User: The target is a carboxypeptidase-like regulatory domain-containing protein from Hymenobacter, and the binder is a nanobody. What makes the site chemically difficult?

Model: It mixes demands. Exposed tryptophan, valine and phenylalanine side chains want to be covered, but glutamates, an aspartate and an arginine sit among them, and burying a charge without a partner is costly. A binder has to cover the greasy parts and answer the charges at once.

User: Here are the sequences, each numbered sequentially from its first residue.
Target: MSPSMSQMNTFLLLLALVLSLGTAHGQPTRILTGRLLDDRLEVVPRANIYARDTILIGTTDLEGYFKLDVPVTTTTLHFTAIGYEVTTLKLSRECVNLEVLLLLASTHDFMSVRRVNRQEFKRFKHLPQLYQQAYEKGLFKSRAPCASPFFTNWVPRPANR
Starting nanobody: EVQLVESGGGLVQPGGSLRLSCAASDYNFNIYIAGWYRQAPGKGREFVAAIKFPGRTLYADSVKGRFTISRDNSKNTVYLQMNSLRAEDTAVYYCAAFTSSSTTYDYWGQGTQVTVSS

Structure prediction before any mutation:
């Protein structure tokens, strides 16, 4: 539901009053919706969704859909489920329909850290093809995500970078 | 500017235990991936263990079964429990972390000395 310009001005004034009272309550929020599939393009029900502060803010339903009410200052979401790598999205102001893919986690029992990172990055690089396939099958409405997933290595870069 | 502060290092006999802690100086800094690295004299910095939100762990082969990495999200702190310590575990141990909102910066602590000696 999109408020009118008059309603937005009133909402902004109410937010300013809450902030002047020195409380942490009343931050403005926005609604994000979307769908979560895995790398086999199957639904991932009851996946957990966390905000920047590692706070659980929602779950997916039996068809993989979700609806989130998040502070507008939220910049990152993490999508998690048992057996999958975490997918992390960097949010933008314009993107409100999130189409998200989870990648199956691999076993690391006999792999070096370098090999783990390389294998996970290779799977991450295949995301564009998976988005295209989900679009072609009518599972996603866009060929590419409007909120960009990003990759994080298990091993941070050396301090001299 | 975020600083990571390590603590818990020291001198211990072979077979002993130590628990290292790593805390972020900024309470708004949320650790997404944290890890422990070590550097012995004359050697390069070596991966020891990492933990990725919400709880997945990864260990170097040389420490599996002896070391345990964990985190306390309420304290924004990461721990390394080191058991069955050996002389070859002697090193300066560094904590490193990424935030949930950044992919371009690695944050490192100043290091804490662990010495395993008879």
């Amino acid at each position: 539901m999109s408020p009118s310009m008059s309603q937005m001005n009133t909402f902004l004034l109410l937010l300013a009053l809450v902030l002047s009272l020195g409380t942490a309550h009343g931050q403005p929020t926005r609604i994000l919706t979307g769908r979560l599939l895995d790398d086999r393009l199957e639904v991932v029900p009851r996946a957990n969704i966390y905000a920047r502060d590692t706070i659980l803010i929602g779950t997916t339903d039996l068809e993989g859909y979700f609806k989130l009410d998040v502070p507008v200052t939220t910049t990152t979401l993490h999508f998690t489920a048992i057996g999958y790598e975490v997918t992390t999205l960097k949010l933008s102001r314009e993107c409100v329909n999130l189409e998200v893919l989870l990648l199956l986690a691999s076993t690391h029992d006999f792999m070096s850290v370098r090999r783990v990172n390389r294998q996970e990055f290779k799977r991450f690089k295949h995301l564009p093809q998976l988005y295209q396939q989900a679009y072609e099958k009518g599972l996603f409405k866009s060929r590419a995500p409007c909120a960009s997933p990003f990759f994080t290595n298990w091993v941070p870069r050396p301090a001299n970078r | 500017e975020v600083q990571l502060v390590e603590s818990g290092g020291g001198l211990v006999q072979p077979g002993g235990s130590l628990r290292l802690s790593c805390a972020a100086s900024d309470y708004n800094f949320n650790i997404y991936i944290a890890g422990w690295y070590r550097q012995a004299p004359g050697k390069g910095r070596e991966f020891v263990a990492a933990i990725k939100f919400p709880g997945r762990t990864l260990y170097a082969d040389s420490v599996k079964g002896r070391f345990t990495i964990s985190r306390d999200n309420s304290k924004n702190t990461v721990y390394l429990q080191m058991n069955s310590l050996r002389a070859e575990d002697t090193a300066v141990y560094y904590c490193a972390a990424f935030t949930s909102s950044s992919t371009t910066y690695d944050y490192w602590g100043q290091g804490t000395q662990v010495t395993v000696s008879s």
How are the replacements judged?

Model: Each is compared with the reference, the best design so far. The structures are predicted, and so is every effect on binding, judged by how a structure prediction model rates the interface; nothing here is measured.

User: Trial 1 puts tryptophan in place of Lys52, in CDR2. Good or bad for binding?

Model: Bad, by a wide margin, in the prediction. The reference stays as it was. Lys52 forms a salt bridge with the target's Glu120 and lies against its Trp154. With Trp52, the model no longer settles on a reliable placement. A likely reason is that tryptophan has no positive charge to offer Glu120.

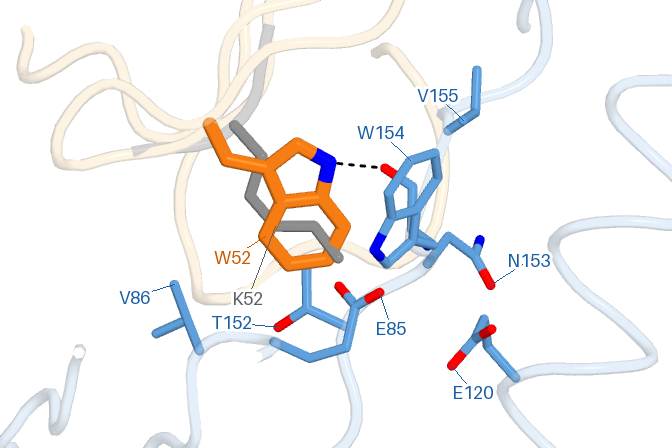
Trp52 (orange) replacing Lys52 (gray), with target residues including Glu120 and Trp154 in blue. Only one of the repeated predictions is pictured each time, with dashes for its possible hydrogen bonds; the text counts only contacts that most of the models share.

User: Trial 2 makes two CDR3 replacements: proline in place of Ser100 and lysine in place of Asp106. Would they tighten or loosen the grip on the target?

Model: Tighten it, the model predicts, so both carry forward into the reference. Ser100 only grazes the target, whereas Pro100 rests on His78 and its backbone hydrogen-bonds to Thr152. Residue 106 has no steady contact before or after. The whole pose also shifts, bringing the binder's Phe53 onto Thr80, Ala81 and Val86, so the gain can't be assigned to either replacement.

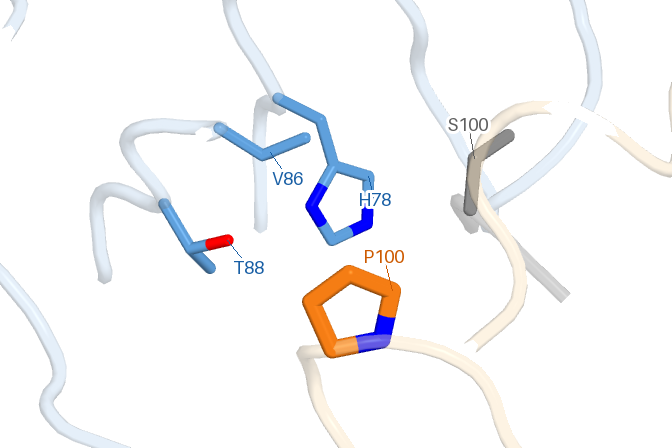
Pro100 replacing Ser100, with target residues His78, Val86 and Thr88.

User: Trial 3 is arginine in place of Phe98, in CDR3. If that variant were built, would it beat the reference?

Model: Most likely, yes, according to the prediction, and Arg98 is kept. Phe98 packs against the target's Thr152 and Pro156. Arg98 stays on Pro156 and adds side-chain hydrogen bonds to Thr152 and to the backbone of Asn153 and Trp154. Presumably a polar side chain suits this stretch because it can satisfy those groups, which phenylalanine cannot.

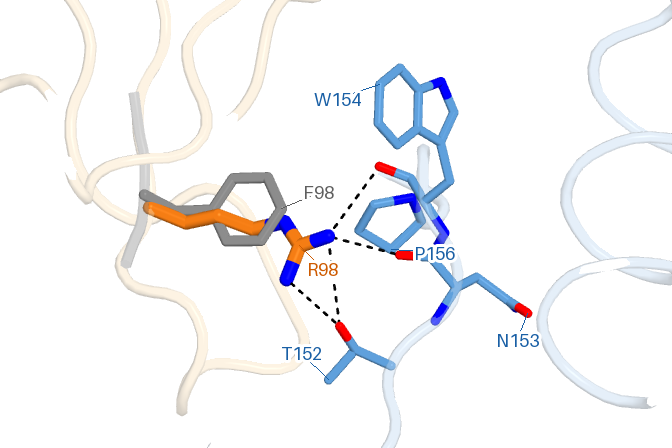
Arg98 replacing Phe98, with target residues Thr152, Asn153, Trp154 and Pro156.

User: Trial 4 is valine in place of Leu58, in CDR2. Does it strengthen or weaken the complex?

Model: It strengthens it, in the model's estimate, and Val58 joins the reference. The contacts don't show why: leucine and valine both pack on the target's Val113, Val116 and Trp154. The smaller side chain may simply fit better there, but that is a guess.

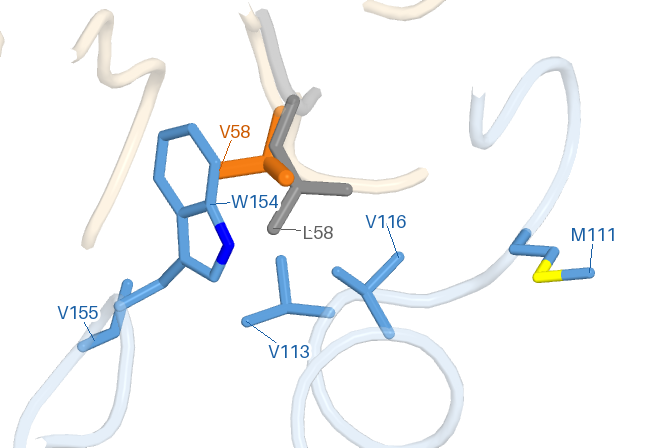
Val58 replacing Leu58, with target residues Val113, Val116 and Trp154.

User: Trial 5 combines tyrosine in place of Ile31 in CDR1 with isoleucine in place of Thr103 and proline in place of Tyr105, both in CDR3. What's the binding verdict?

Model: Unfavorable: much weaker binding is predicted, and the reference is unchanged. Ile31 packs on the target's Tyr50, Thr54, His78 and Thr80; Tyr105 packs on Pro156 and hydrogen-bonds to the backbone of Trp154; Thr103 makes only slight contact. The model can't place the triple variant with confidence. Proline's side chain cannot make Tyr105's hydrogen bond, which may contribute, but the three effects aren't separated.

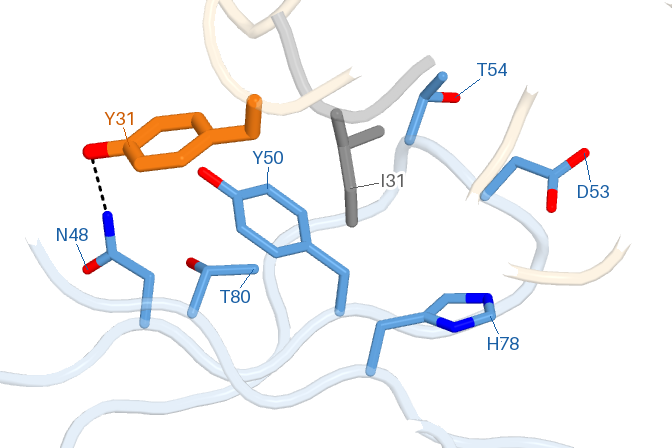
Tyr31 replacing Ile31, with target residues Tyr50, Thr54, His78 and Thr80.

User: Trial 6 changes CDR2 three times: threonine in place of Ala50, isoleucine in place of Pro54 and asparagine in place of Thr57. Good or bad for binding?

Model: Bad, and strongly so, in the prediction; none is kept. Thr50 still packs on Trp154 and adds Val155. Ile54 keeps Gly83 but loses the target's Tyr84 and Ala105, while residue 57 touches little either way. Nearby, Lys52 loses its salt bridge with Glu120. That lost charge pairing probably hurts, though which replacement causes it is unclear.

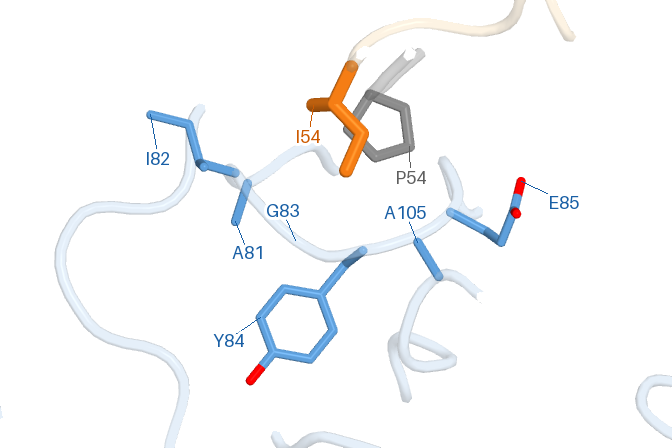
Ile54 replacing Pro54, with target residues Gly83, Tyr84 and Ala105.

User: Trial 7 takes glutamate in place of Asp26 in CDR1, lysine in place of Arg56 in CDR2 and proline in place of Thr99 in CDR3. Would the set tighten or loosen the grip?

Model: Tighten it, as modelled, and all three enter the reference. Glu26 gains a hydrogen bond to the target's Thr54, which Asp26 hardly reaches. Lys56 keeps the salt bridges with Glu85 and Glu120, though it also sits near the like-charged Arg123. Pro99 still packs on Asp53 but gives up threonine's hydrogen bond. Glutamate's longer side chain may help it reach Thr54; the gain belongs to the set.

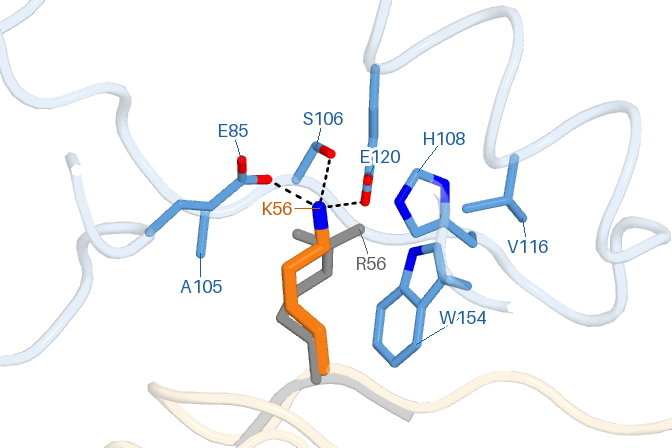
Lys56 replacing Arg56, with target residues Glu85, His108, Glu120 and Trp154.

User: Trial 8 has histidine in place of Glu26, phenylalanine in place of Thr57 and glutamine in place of Thr103. If built, would this variant beat the reference?

Model: Probably not; it is predicted to fall short, so the reference holds. His26 still packs on Thr54 but loses the hydrogen bond. Phe57 barely meets the target despite its size. Gln103 swaps packing on Phe150 for Thr152 and a hydrogen bond to the backbone of Phe151. Exposing a large greasy side chain at 57 for so little contact may be part of the cost, but the three come together.

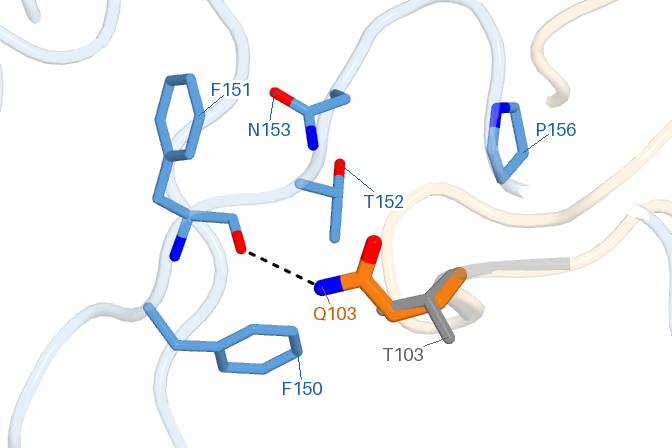
Gln103 replacing Thr103, with target residues Phe150, Phe151 and Thr152.

User: Trial 9 pairs glutamate in place of Pro99 with serine in place of Thr103, both in CDR3. Does that strengthen or weaken the complex?

Model: It weakens it, the model suggests, and neither is kept. Pro99 packs on the target's Asp53. Glu99 hydrogen-bonds to that residue's backbone but brings a second negative charge close to it, a plausible source of repulsion. Ser103 loses threonine's packing on Phe150. The pair can't be separated.

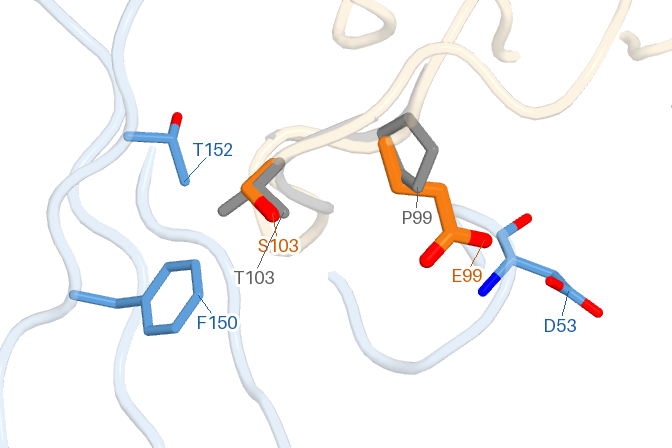
Glu99 and Ser103 replacing Pro99 and Thr103, with target residues Asp53, Phe150 and Thr152.

User: Trial 10 stays in CDR2, with lysine in place of Phe53 and alanine in place of Lys56. What's the binding verdict?

Model: Unfavorable: far weaker binding is expected, and the reference stands. Phe53 covers the target's Thr80, Ala81 and Val86; Lys53 gives that up for a hydrogen bond to the backbone of Tyr84. Ala56 loses both salt bridges, to Glu85 and Glu120. Leaving those glutamates without that partner is probably costly, though the two replacements share the blame.

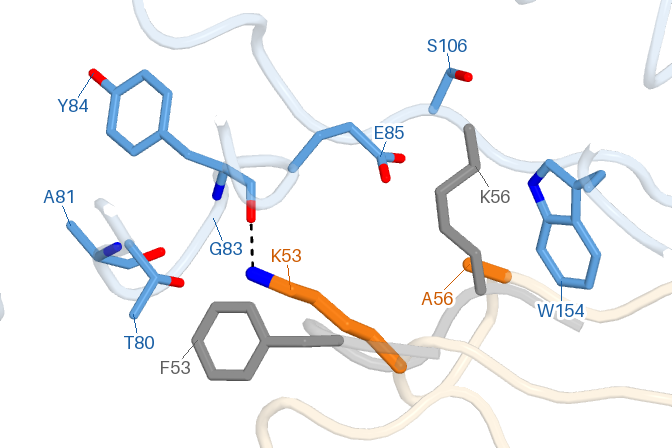
Lys53 and Ala56 replacing Phe53 and Lys56, with target residues Thr80, Ala81, Glu85 and Trp154.

User: Trial 11 puts arginine in place of Lys56, glycine in place of Arg98 and glycine in place of Ser101. Good or bad for binding?

Model: Bad, with a large predicted loss; nothing carries forward. Arg56 keeps the salt bridges with Glu85 and Glu120. Gly98 has no steady contact, so the hydrogen bonds to Thr152, Asn153 and Trp154 go, and Gly101 loses one to Asp53. Glycine has no side chain to make those bonds, which likely matters, but the trial doesn't isolate it.

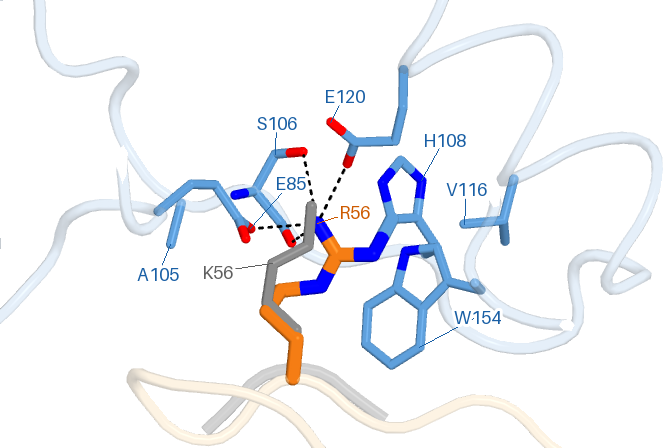
Arg56 replacing Lys56, with target residues Glu85, Ser106, His108 and Glu120.

User: Trial 12 is arginine in place of Ser102, in CDR3. Would it tighten or loosen the grip?

Model: Neither, likely: the prediction is about level, and the reference keeps Ser102. Both side chains only brush the target's Phe150 and Thr152. With so little contact, the identity of this residue may hardly matter.

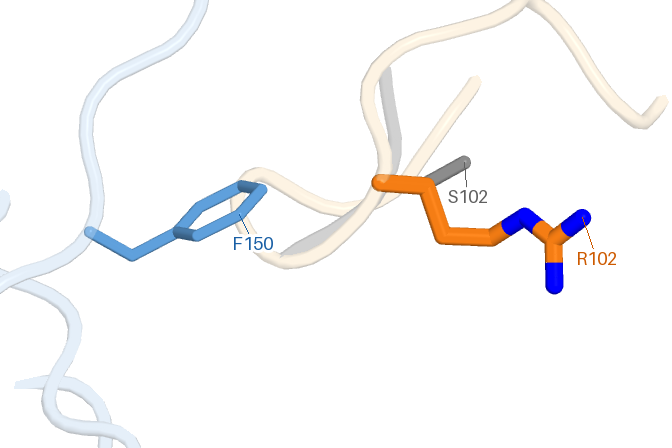
Arg102 replacing Ser102, with target residue Phe150.

User: Trial 13 is asparagine in place of Phe53, in CDR2. If built, would it beat the reference?

Model: Probably not; the model has it falling short, and Phe53 stays. Phenylalanine packs on the target's Thr80, Ala81 and Val86, while Asn53 keeps only Val86. A small polar side chain likely covers this patch poorly, and here the replacement is tested alone.

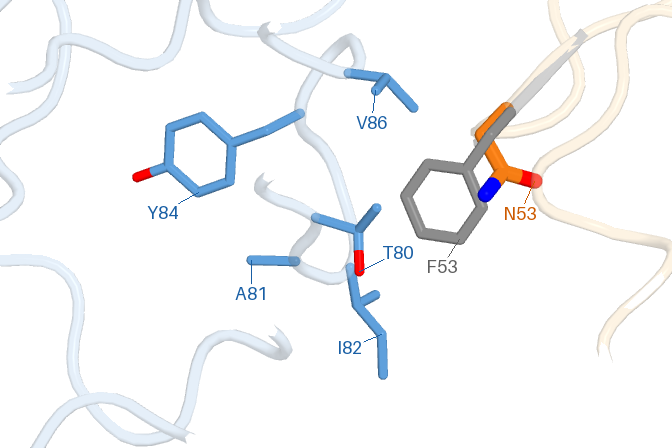
Asn53 replacing Phe53, with target residues Thr80, Ala81 and Val86.

User: Trial 14 is valine in place of Arg98. Does it strengthen or weaken the complex?

Model: It weakens it, by the model's reckoning, so Arg98 remains. Val98 barely reaches Thr152 and makes none of arginine's hydrogen bonds to Thr152 or to the backbone of Asn153 and Trp154. Valine's side chain can't hydrogen-bond, which probably accounts for much of the loss.

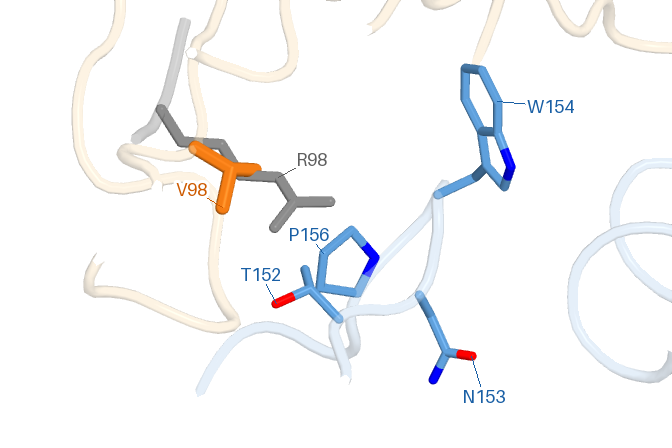
Val98 replacing Arg98, with target residues Thr152, Asn153 and Trp154.

User: Trial 15 is isoleucine in place of Ser102. What's the binding verdict?

Model: Indifferent: no real change is predicted, and the reference stays put. Ile102, like serine, only skims Phe150 and Thr152. A greasy side chain probably gains little where it has so little to cover.

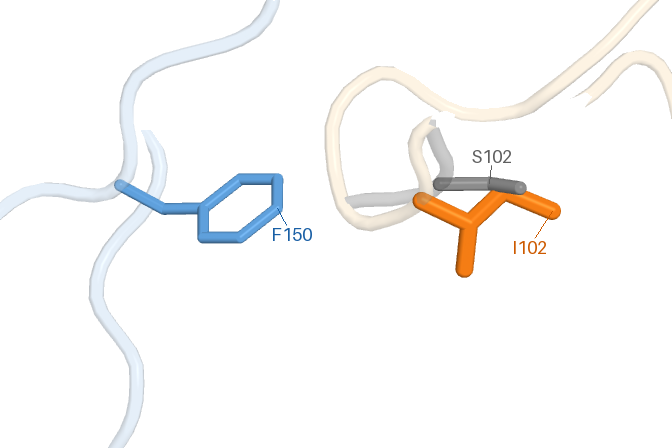
Ile102 replacing Ser102, with target residue Phe150.

User: Trial 16 is lysine in place of Arg98. Good or bad for binding?

Model: Neither good nor bad, the prediction says; the two are about even, and Arg98 is retained. Lys98 keeps the hydrogen bonds to Thr152 and to the backbone of Asn153, losing only the one to Trp154's backbone. Another long, positively charged side chain can apparently do most of the same work.

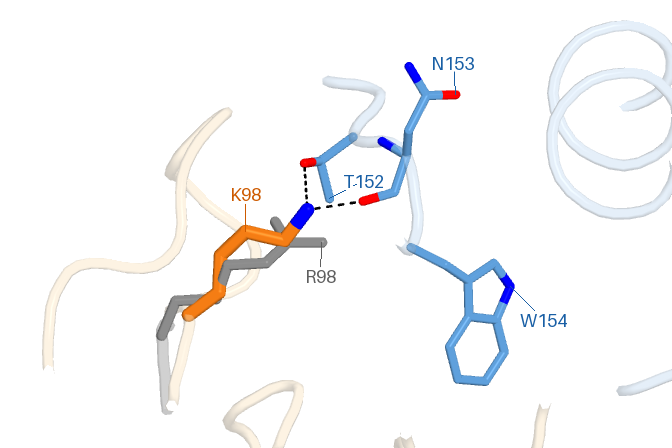
Lys98 replacing Arg98, with target residues Thr152, Asn153 and Trp154.

User: Trial 17 has tyrosine in place of Asn28 and phenylalanine in place of Tyr32, both in CDR1, plus leucine in place of Val58 in CDR2. Would these tighten or loosen the grip?

Model: Loosen it, in the model's view, and the reference is unchanged. Tyr28 still packs on Thr54 but loses asparagine's packing on Tyr50 and its hydrogen bond to the backbone of Thr54. Phe32 and Leu58 keep their predecessors' contacts. The lost hydrogen bond may contribute, but the replacements aren't separated.

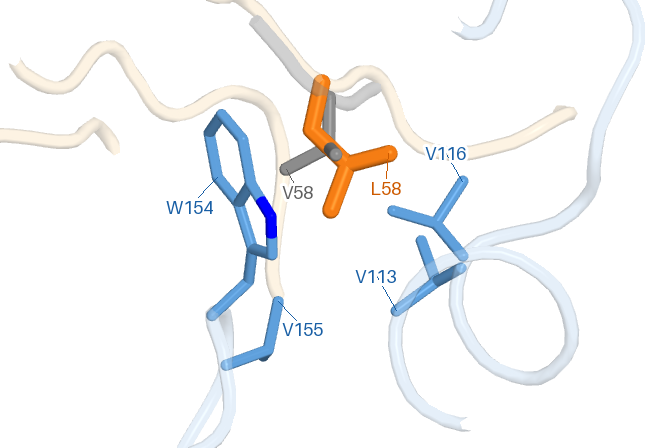
Leu58 replacing Val58, with target residues Val113, Val116 and Trp154.

User: Which design stands at the end, and what does it contain?

Model: The reference set in trial 7 is the overall best, predicted to bind far better than the start. It carries Glu26, Lys56, Val58, Arg98, Pro99, Pro100 and Lys106.
Final nanobody: EVQLVESGGGLVQPGGSLRLSCAASEYNFNIYIAGWYRQAPGKGREFVAAIKFPGKTVYADSVKGRFTISRDNSKNTVYLQMNSLRAEDTAVYYCAARPPSSTTYKYWGQGTQVTVSS

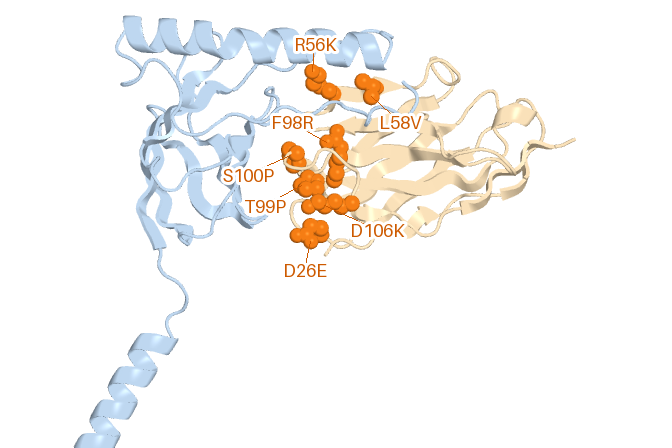
The whole final complex, target pale blue and binder pale orange, with side chains that differ from the start as orange spheres.

User: So what does this target want from a binder?

Model: The predictions favor positive charge in the middle of CDR2. Lys52 faces Glu120, and tryptophan there is ruinous. Position 56 pairs with Glu85 and Glu120; lysine or arginine can do this, while alanine does badly in a pair of replacements. Lysine's edge over arginine is unproven, since both comparisons are mixed.

Around those charges, the model wants greasy cover. Phe53 should stay aromatic: asparagine alone is worse, and lysine fails in combination. Val58 beats leucine when tested alone, against Val113, Val116 and Trp154.

In CDR3, position 98 needs a long, positively charged side chain that can hydrogen-bond to the 152–154 stretch. Arginine and lysine come out even; phenylalanine and valine are worse. Near Asp53, avoiding added negative charge at 99 looks prudent, and Thr103 is best left alone, though the evidence for both comes from combined replacements. Position 102 tolerates serine, arginine or isoleucine, so effort is better spent elsewhere.